# Mutating a nanobody against a thioesterase domain-containing protein

The target is a thioesterase domain-containing protein from Halioxenophilus aromaticivorans.

Target sequence: MVVGVVEDWFSEALNWSFQEMHLEHKLGVPTVSIECQFQSACRIGDTIDFSLTLAHLGNSSCTVHIVAQCQDRPVFDTKNILVLTELSAEALVSRPFPESYREKMKPYLEG

Starting nanobody, numbered sequentially along the chain: DVQLQASGGGSVQAGGSLRLSCVASQNITRFFNMGWYRQVPGSQRERVALIRLGRPEYAGSVEGRFTISRDNAKNSIYLQMNNLKPEDSAVYYCRALRRRAYWGQGTQVTVSS

A model of the two together, with the target as the first chain:
């Protein structure tokens, strides 16, 4: 569920699908850390809405903050640290976000 | 904060159409999730349509008749409502979600038989 939200964000907000990233750019964005906090439950029939913001945007990494809400009440909250990396066969090698994509990420920054 | 202004409501005969607009006071590119909700007096607000970035999602009761769209250049989202039915009568609210919800003032839609 959270992975799908992140994937949608890359595709739609950044115009940078995982397929394009992997096949044309030879890059990936593996998650290196996840923090999750469950806060409440929804009733049967309630809808859950997601928001996505960036808690941090570094040169090669970002922290994606996803909040699931039900009627404006938080249900769960996650922070996922992603690192842009080469898909080479050796050790993980980080790469800075290209400037054009970085500019599309900035509106989502918290604070 | 974000201010949202909904407009475009009115009275129509069944089978008619209306287009709701919601204009934001900030650049809407920063909102992952925006949408339309409606409320009949005495009931809770129900989701009608949402748009996550460019991906629409609809309540079953309106699918095929309503279309949500997003225009970042005009800081607006829209709800095109076609083939309106009396049960669509409600106050319609727009919502933007960024860690918390921001709600517009409602716009009344009334569909008569």
């Amino acid at each position: 569920m959270v992975v799908g939200v992140v994937e949608d964000w890359f595709s739609e907000a950044l115009n940078w699908s995982f397929q394009e990233m992997h096949l044309e750019h030879k890059l990936g964005v593996p998650t290196v850390s996840i923090e999750c906090q469950f806060q409440s439950a929804c009733r049967i029939g309630d809808t859950i809405d997601f928001s996505l913001t960036l808690a941090h945007l570094g040169n090669s990494s970002c922290t994606v903050h996803i909040v699931a809400q039900c009627q404006d009440r938080p249900v769960f909250d996650t922070k996922n640290i992603l690192v842009l990396t080469e898909l080479s066969a050796e050790a993980l090698v980080s790469r800075p976000f290209p400037e054009s994509y970085r500019e599309k990420m900035k509106p989502y920054l918290e604070g | 904060d974000v201010q949202l202004q909904a407009s475009g409501g009115g009275s129509v005969q069944a089978g008619g159409s209306l287009r709701l607009s919601c204009v934001a006071s900030q650049n809407i590119t920063r909102f992952f999730n925006m949408g339309w909700y409606r409320q009949v007096p005495g009931s809770q607000r129900e989701r009608v349509a949402l748009i996550r970035l460019g991906r629409p999602e609809y309540a079953g009761s309106v699918e095929g008749r309503f279309t949500i769209s997003r225009d970042n250049a005009k800081n607006s989202i829209y709800l095109q409502m076609n083939n309106l039915k009396p049960e669509d009568s409600a106050v319609y609210y727009c919502r933007a979600l960024r860690r918390r919800a921001y709600w517009g003032q409602g716009t009344q839609v009334t569909v008569s038989s």

All structures and binding outcomes here are computer predictions, not measurements.

## The binder's CDR3 and the target's helical face

With R95D, predicted binding weakens relative to the starting design, our first baseline. In the binder's CDR3, R95 lies against the target's D49 and forms a salt bridge with it. Aspartate turns that attraction into a likely repulsion, and the variant has no reliable bound pose.

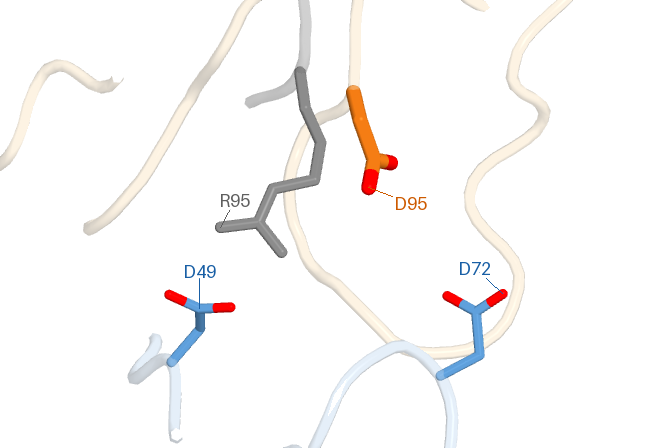
R95D beside the target's D49 and D72, with the old side chain gray, the new one orange and target residues blue. Dashes in these pictures mark polar contacts in a single prediction; the text counts only contacts that most of the models share.

The binder with F32R/L53R should bind the target far less avidly than the baseline. F32 in CDR1 rests on the target's V5, W9, F50 and L52, while L53 in CDR2 covers the target's helical E12 and A13. No dependable pose emerges with the arginines. Burying a charge in the hydrophobic site of F32 is probably costly, though the two mutations cannot be judged separately here.

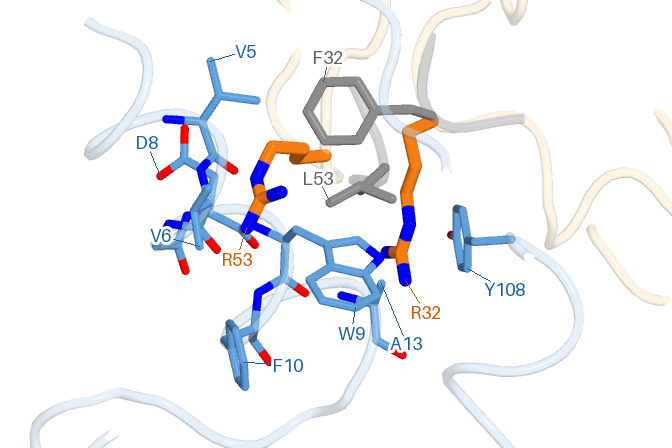
F32R/L53R laid onto the earlier pose, near target residues including V5, W9 and A13.

Assessed next is L53G, and this variant is predicted to bind more strongly than the baseline. Where leucine lay on the target's E12 and A13, glycine only grazes E12. The binder's F32 gives up the target's V5 but gains D8 and A13, and the binder's N33 adds a hydrogen bond to the target's D49. Removing the side chain seems to let neighboring CDR1 settle against the helix. L53G joins the baseline.

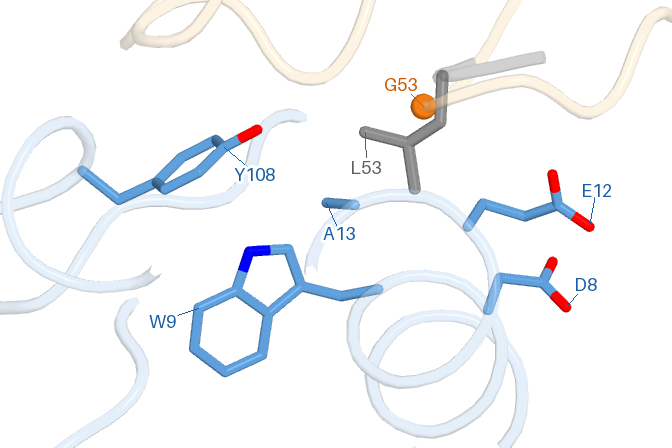
L53G with the target's D8, W9, E12, A13 and Y108.

Here the binder carries R55D/R98A, and it roughly matches the baseline in predicted binding. In CDR2, R55 loses its salt bridge and backbone hydrogen bond to the target's E12. The aspartate still touches E12 but sits near the like-charged D8. In CDR3, R98 gives up contact with the target's T53 and Y108 and hydrogen bonds to the backbone of P107 and L109, while alanine makes a backbone hydrogen bond to S51.

Elsewhere, the binder's Y37 replaces N33 in bonding to the target's D49, and the binder's R99 reaches the target's H65. These gains may offset the losses, but neither mutation is kept.

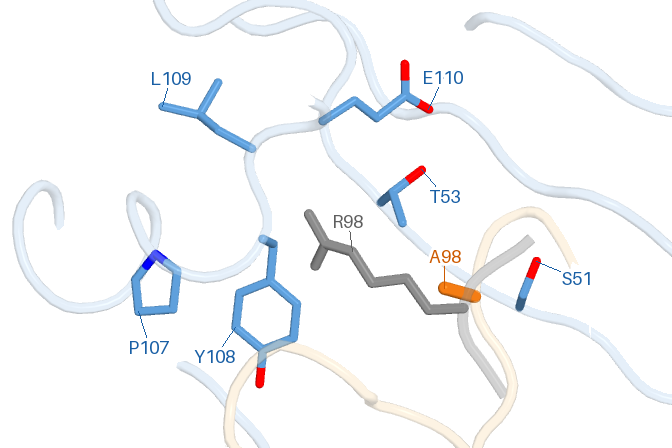
R98A with the target's S51, T53 and P107 to E110.

Predicted binding for T29M/R55Y is likely worse than that of the baseline. Methionine in CDR1 preserves threonine's contact with the target's P107 and its backbone hydrogen bond to Y108. Tyrosine still lies on the target's E12, but without the salt bridge or backbone hydrogen bond. That is the visible loss, yet the previous variant tolerated it, so the contacts do not settle which mutation is responsible.

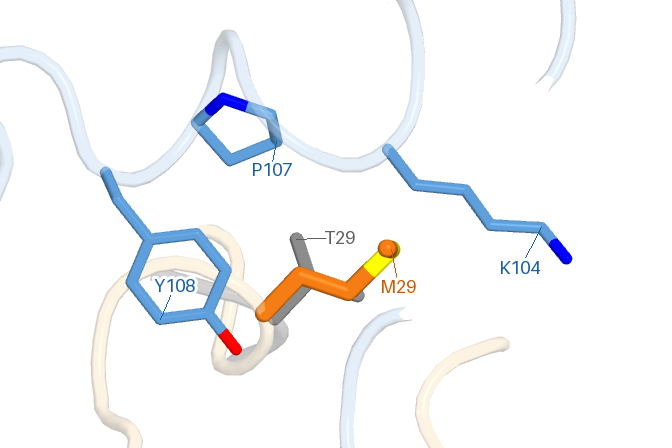
T29M near the target's K104, P107 and Y108.

## Binder position 97 and the target's strands

The L97Y variant is thought to leave the binder much less able to bind the target. L97 in CDR3 sits against the target's strand residues D49, S51 and Q69. Tyrosine yields no trustworthy pose, perhaps because its rigid ring needs more room than this surface offers.

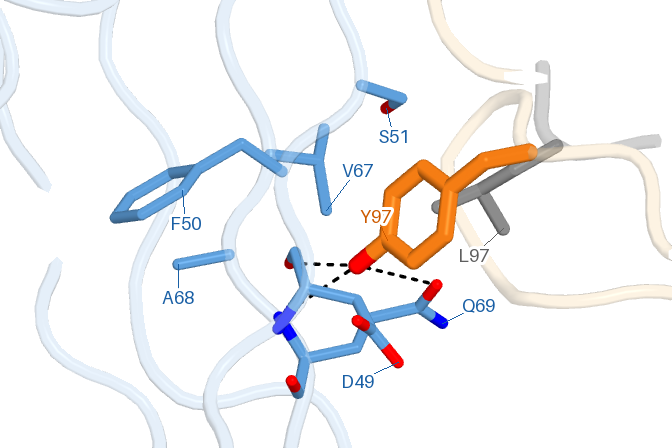
L97Y among target residues including D49, F50, S51 and Q69.

With L97W, modelled binding weakens sharply. Tryptophan puts a still larger ring system where leucine met the target's D49, S51 and Q69, and again the binder cannot be placed with confidence. Extra hydrophobic surface is of little use if it does not fit.

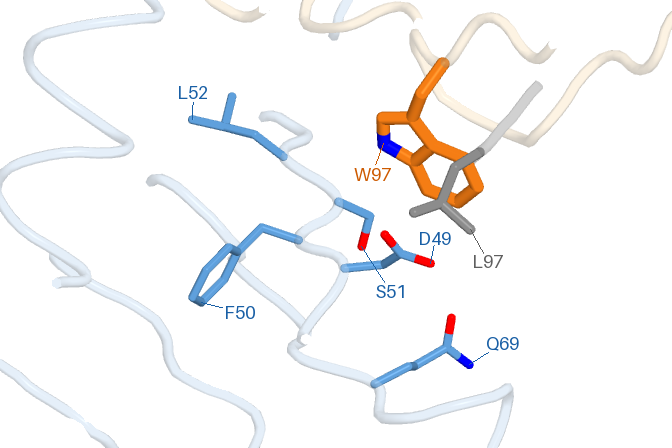
L97W beside the target's D49 to L52 and Q69.

The binder with L50V/L97F should bind far less avidly than the baseline. The binder's L50, in CDR2, only brushes the target's D49, whereas L97 is firmly in the interface. The variant has no reliable pose. Valine may contribute, but phenylalanine fits the pattern of tyrosine and tryptophan, suggesting that aromatic bulk crowds position 97.

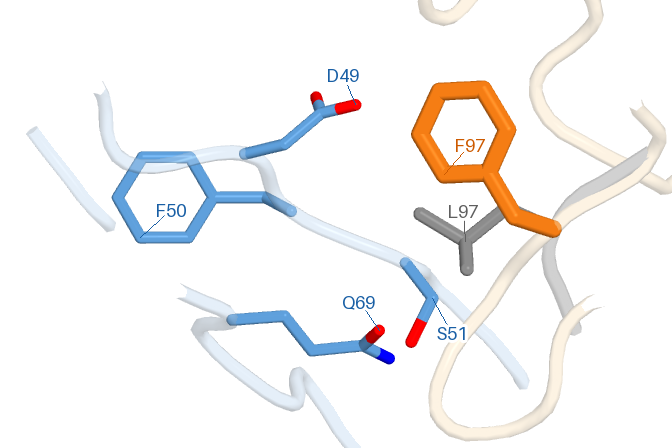
L97F laid onto the earlier pose, with the target's D49, F50, S51 and Q69.

## The CDR1 loop

When F31D is assessed, the variant is predicted to bind far less strongly than the baseline. The binder's F31 has no consistent contact with the target, so lost contacts cannot explain why the pose becomes uncertain. The ring may support the shape of CDR1, holding F32 and N33 in place in a way that a small, charged side chain cannot.

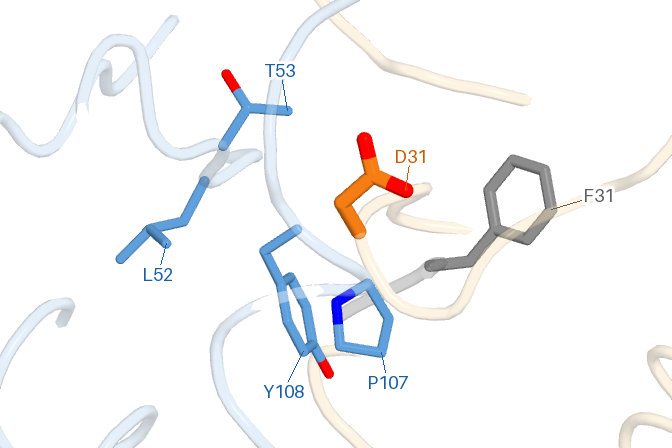
F31D with the target's L52, T53, P107 and Y108.

Next the binder carries F32A, and it falls far short of the baseline in computed binding. F32 now lies against D8, W9 and A13 on the target's helix. Alanine's methyl group could cover little of that surface, and no convincing pose remains. This single mutation points to the phenyl ring as an anchor.

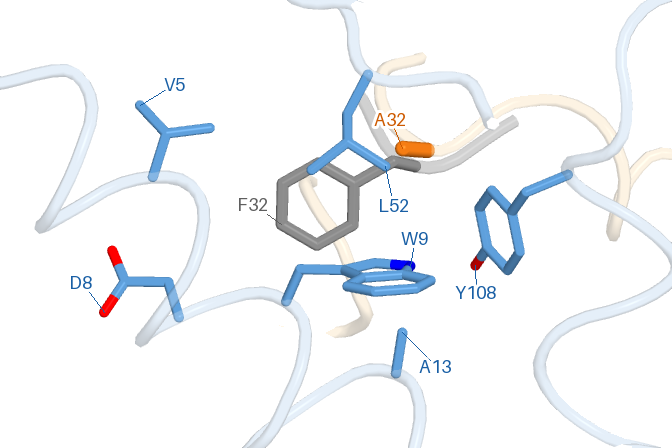
F32A among the target's V5, D8, W9, A13, L52 and Y108.

Predicted binding for N33G is likely far worse than that of the baseline. The binder's N33 hydrogen bonds to the target's D49 and to the backbone of F50, and with glycine the pose is unresolved. Glycine has no amide side chain to make such bonds and may also loosen the loop. The bond to F50 probably matters more, since the one to D49 comes and goes in designs that keep their pose.

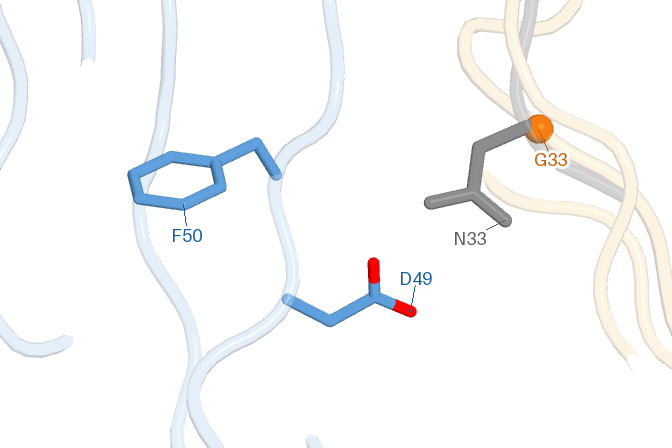
N33G laid onto the earlier pose, beside the target's D49 and F50.

## CDR3 and the rim of the interface

The R99G variant is thought to leave the binder better able to bind the target. R99 in CDR3 makes backbone hydrogen bonds to the target's S51 and Q69 while its side chain rests on E110. Glycine gives up E110 but keeps both bonds. The binder's Y37 regains a hydrogen bond to the target's D49, although R95 loses a salt bridge to the target's D72.

The backbone appears to do the useful work here, and glycine may let it adopt a more comfortable shape. R99G is added to the baseline.

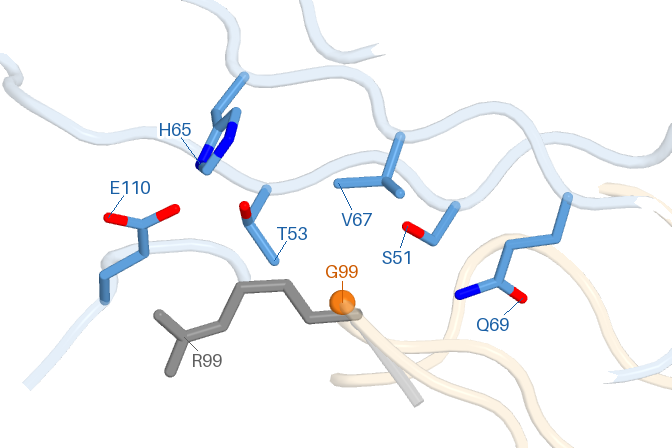
R99G with the target's S51, T53, H65, V67, Q69 and E110.

With T29L, predicted binding holds about steady. The binder's T29 makes a backbone hydrogen bond to the target's Y108, whereas leucine only skims P107 and Y108. Neither that bond nor a larger hydrophobic side chain seems to count for much, and the baseline retains threonine.

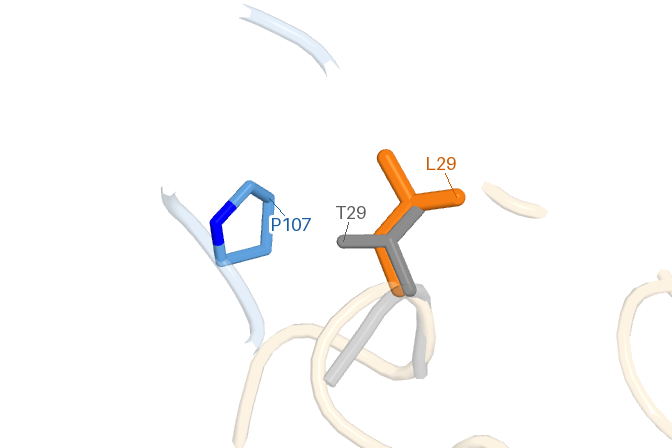
T29L beside the target's P107.

The binder with R52F should bind less avidly than the baseline. R52 in CDR2 forms a salt bridge with the target's D8, and phenylalanine replaces it with just a glancing contact to E12. The binder's F32 also loses contact with the target's L52. An uncharged ring appears to be a poor partner for this acidic side of the helix.

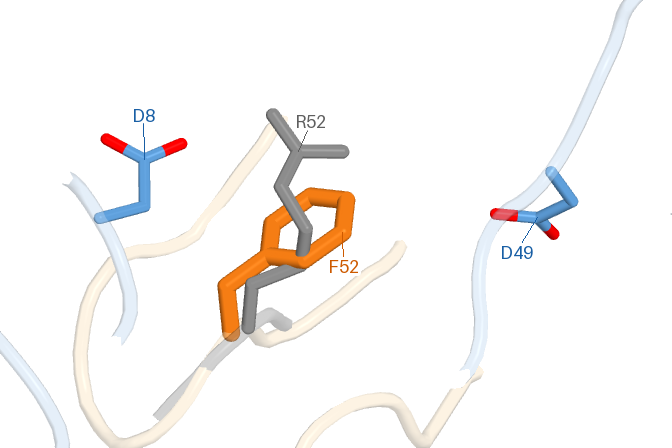
R52F with the target's D8 and D49.

## The three loops along the helices and sheet

Assessed next is G53N, which is predicted to bind far less strongly than the baseline. The binder's G53 hardly meets the target, touching E12 only lightly, yet asparagine leaves no credible pose. Since glycine also surpasses leucine, its value probably lies in the space it leaves beside the helix or the backbone shapes it permits.

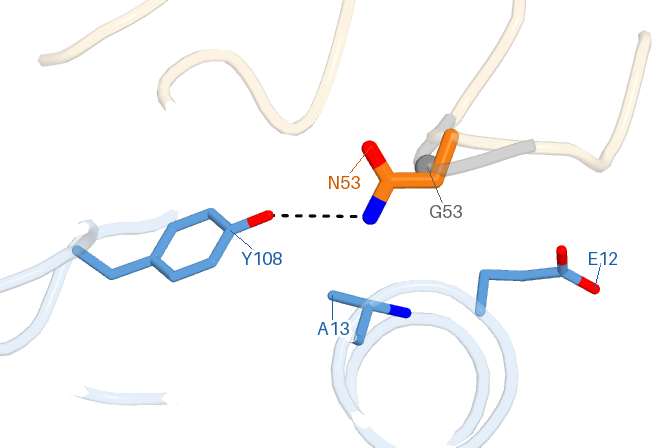
G53N near the target's E12, A13 and Y108.

Here the binder carries R98Q, and it underperforms the baseline in modelled binding. Glutamine keeps arginine's contact with the target's T53 but loses the hydrogen bonds to the backbone of P107 and L109, plausibly because it is shorter and has fewer donors. Those bonds seem helpful but not indispensable: R55D/R98A held level without them, in an earlier baseline and with new contacts elsewhere.

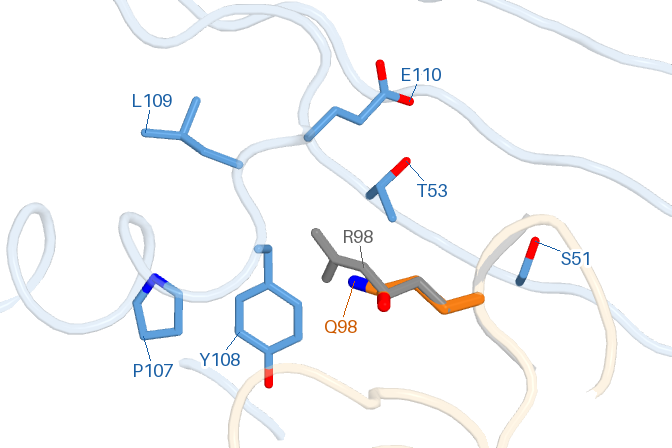
R98Q with the target's S51, T53 and P107 to E110.

Predicted binding for F32I is likely far worse than that of the baseline. F32 contacts the target's D8, W9, A13 and L52, and isoleucine gives no settled pose. Hydrophobicity alone seems insufficient. Together with the alanine and arginine variants, this suggests that the site needs a broad, flat ring.

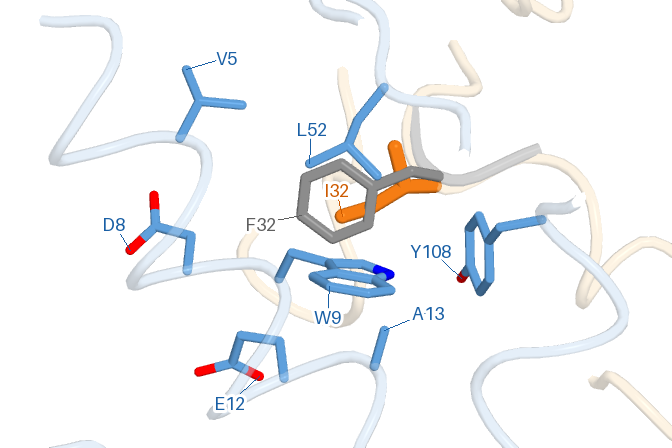
F32I among target residues including D8, W9, A13 and L52.

The T29S/L97D variant is thought to leave the binder better able to bind the target. Serine loses the backbone hydrogen bond to the target's Y108 and only brushes P107 and Y108. Aspartate keeps leucine's contacts with the target's F50 and S51 but brings a negative charge close to D49, which would normally be unfavorable.

Meanwhile, the binder's R95 gains a hydrogen bond to the target's Q69 and recovers its salt bridge with D72. The binder's F32 adds contact with the target's E12, and G99 loses its bond to the target's Q69. The compact aspartate may help position R95, whose charge could soften the repulsion, but neither mutation is tested alone. Both are kept.

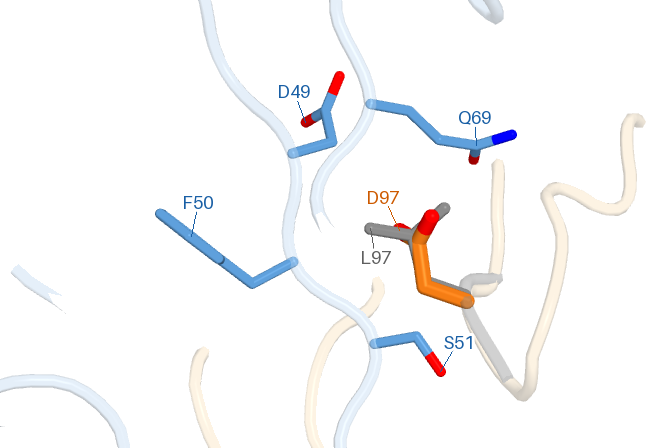
L97D beside the target's D49, F50, S51 and Q69.

## The whole interface

The best design is T29S/L53G/L97D/R99G. It is predicted to bind far better than the starting nanobody, with a confidently modelled interface.

Final sequence: DVQLQASGGGSVQAGGSLRLSCVASQNISRFFNMGWYRQVPGSQRERVALIRGGRPEYAGSVEGRFTISRDNAKNSIYLQMNNLKPEDSAVYYCRADRGRAYWGQGTQVTVSS

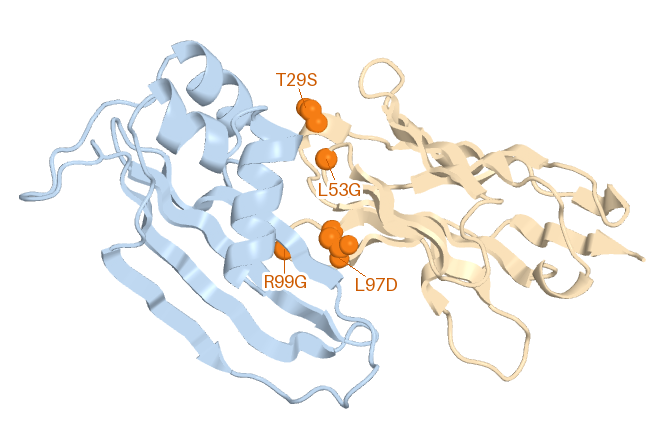
The final complex, with the target pale blue, the binder pale orange and side chains that differ from the start as orange spheres.

The predictions favor a binder anchored through CDR1, with phenylalanine at 32 against the target's W9, A13 and L52, and asparagine at 33 bonding to the target's F50 backbone. F31 is worth keeping despite its lack of steady contacts, while position 29 appears more tolerant.

They also favor positive charge facing the target's acids. In the final design, the binder's R95 pairs with D49 and D72, and R55 with D8 and E12, though the need for R55 is less clear. The framework's R47 and Y37 also engage the target's D49, and W103 meets D72, but these three are untested. Arginine is preferred to phenylalanine at binder position 52 and to glutamine at 98.

Elsewhere the predictions favor small residues: glycine at binder positions 53 and 99, and a compact side chain at 97, where aspartate is favored in combination with S29. They argue against aromatic rings at 97, a side chain at 53, an acid at 31 or 95, and trading away the ring at 32 or the amide at 33.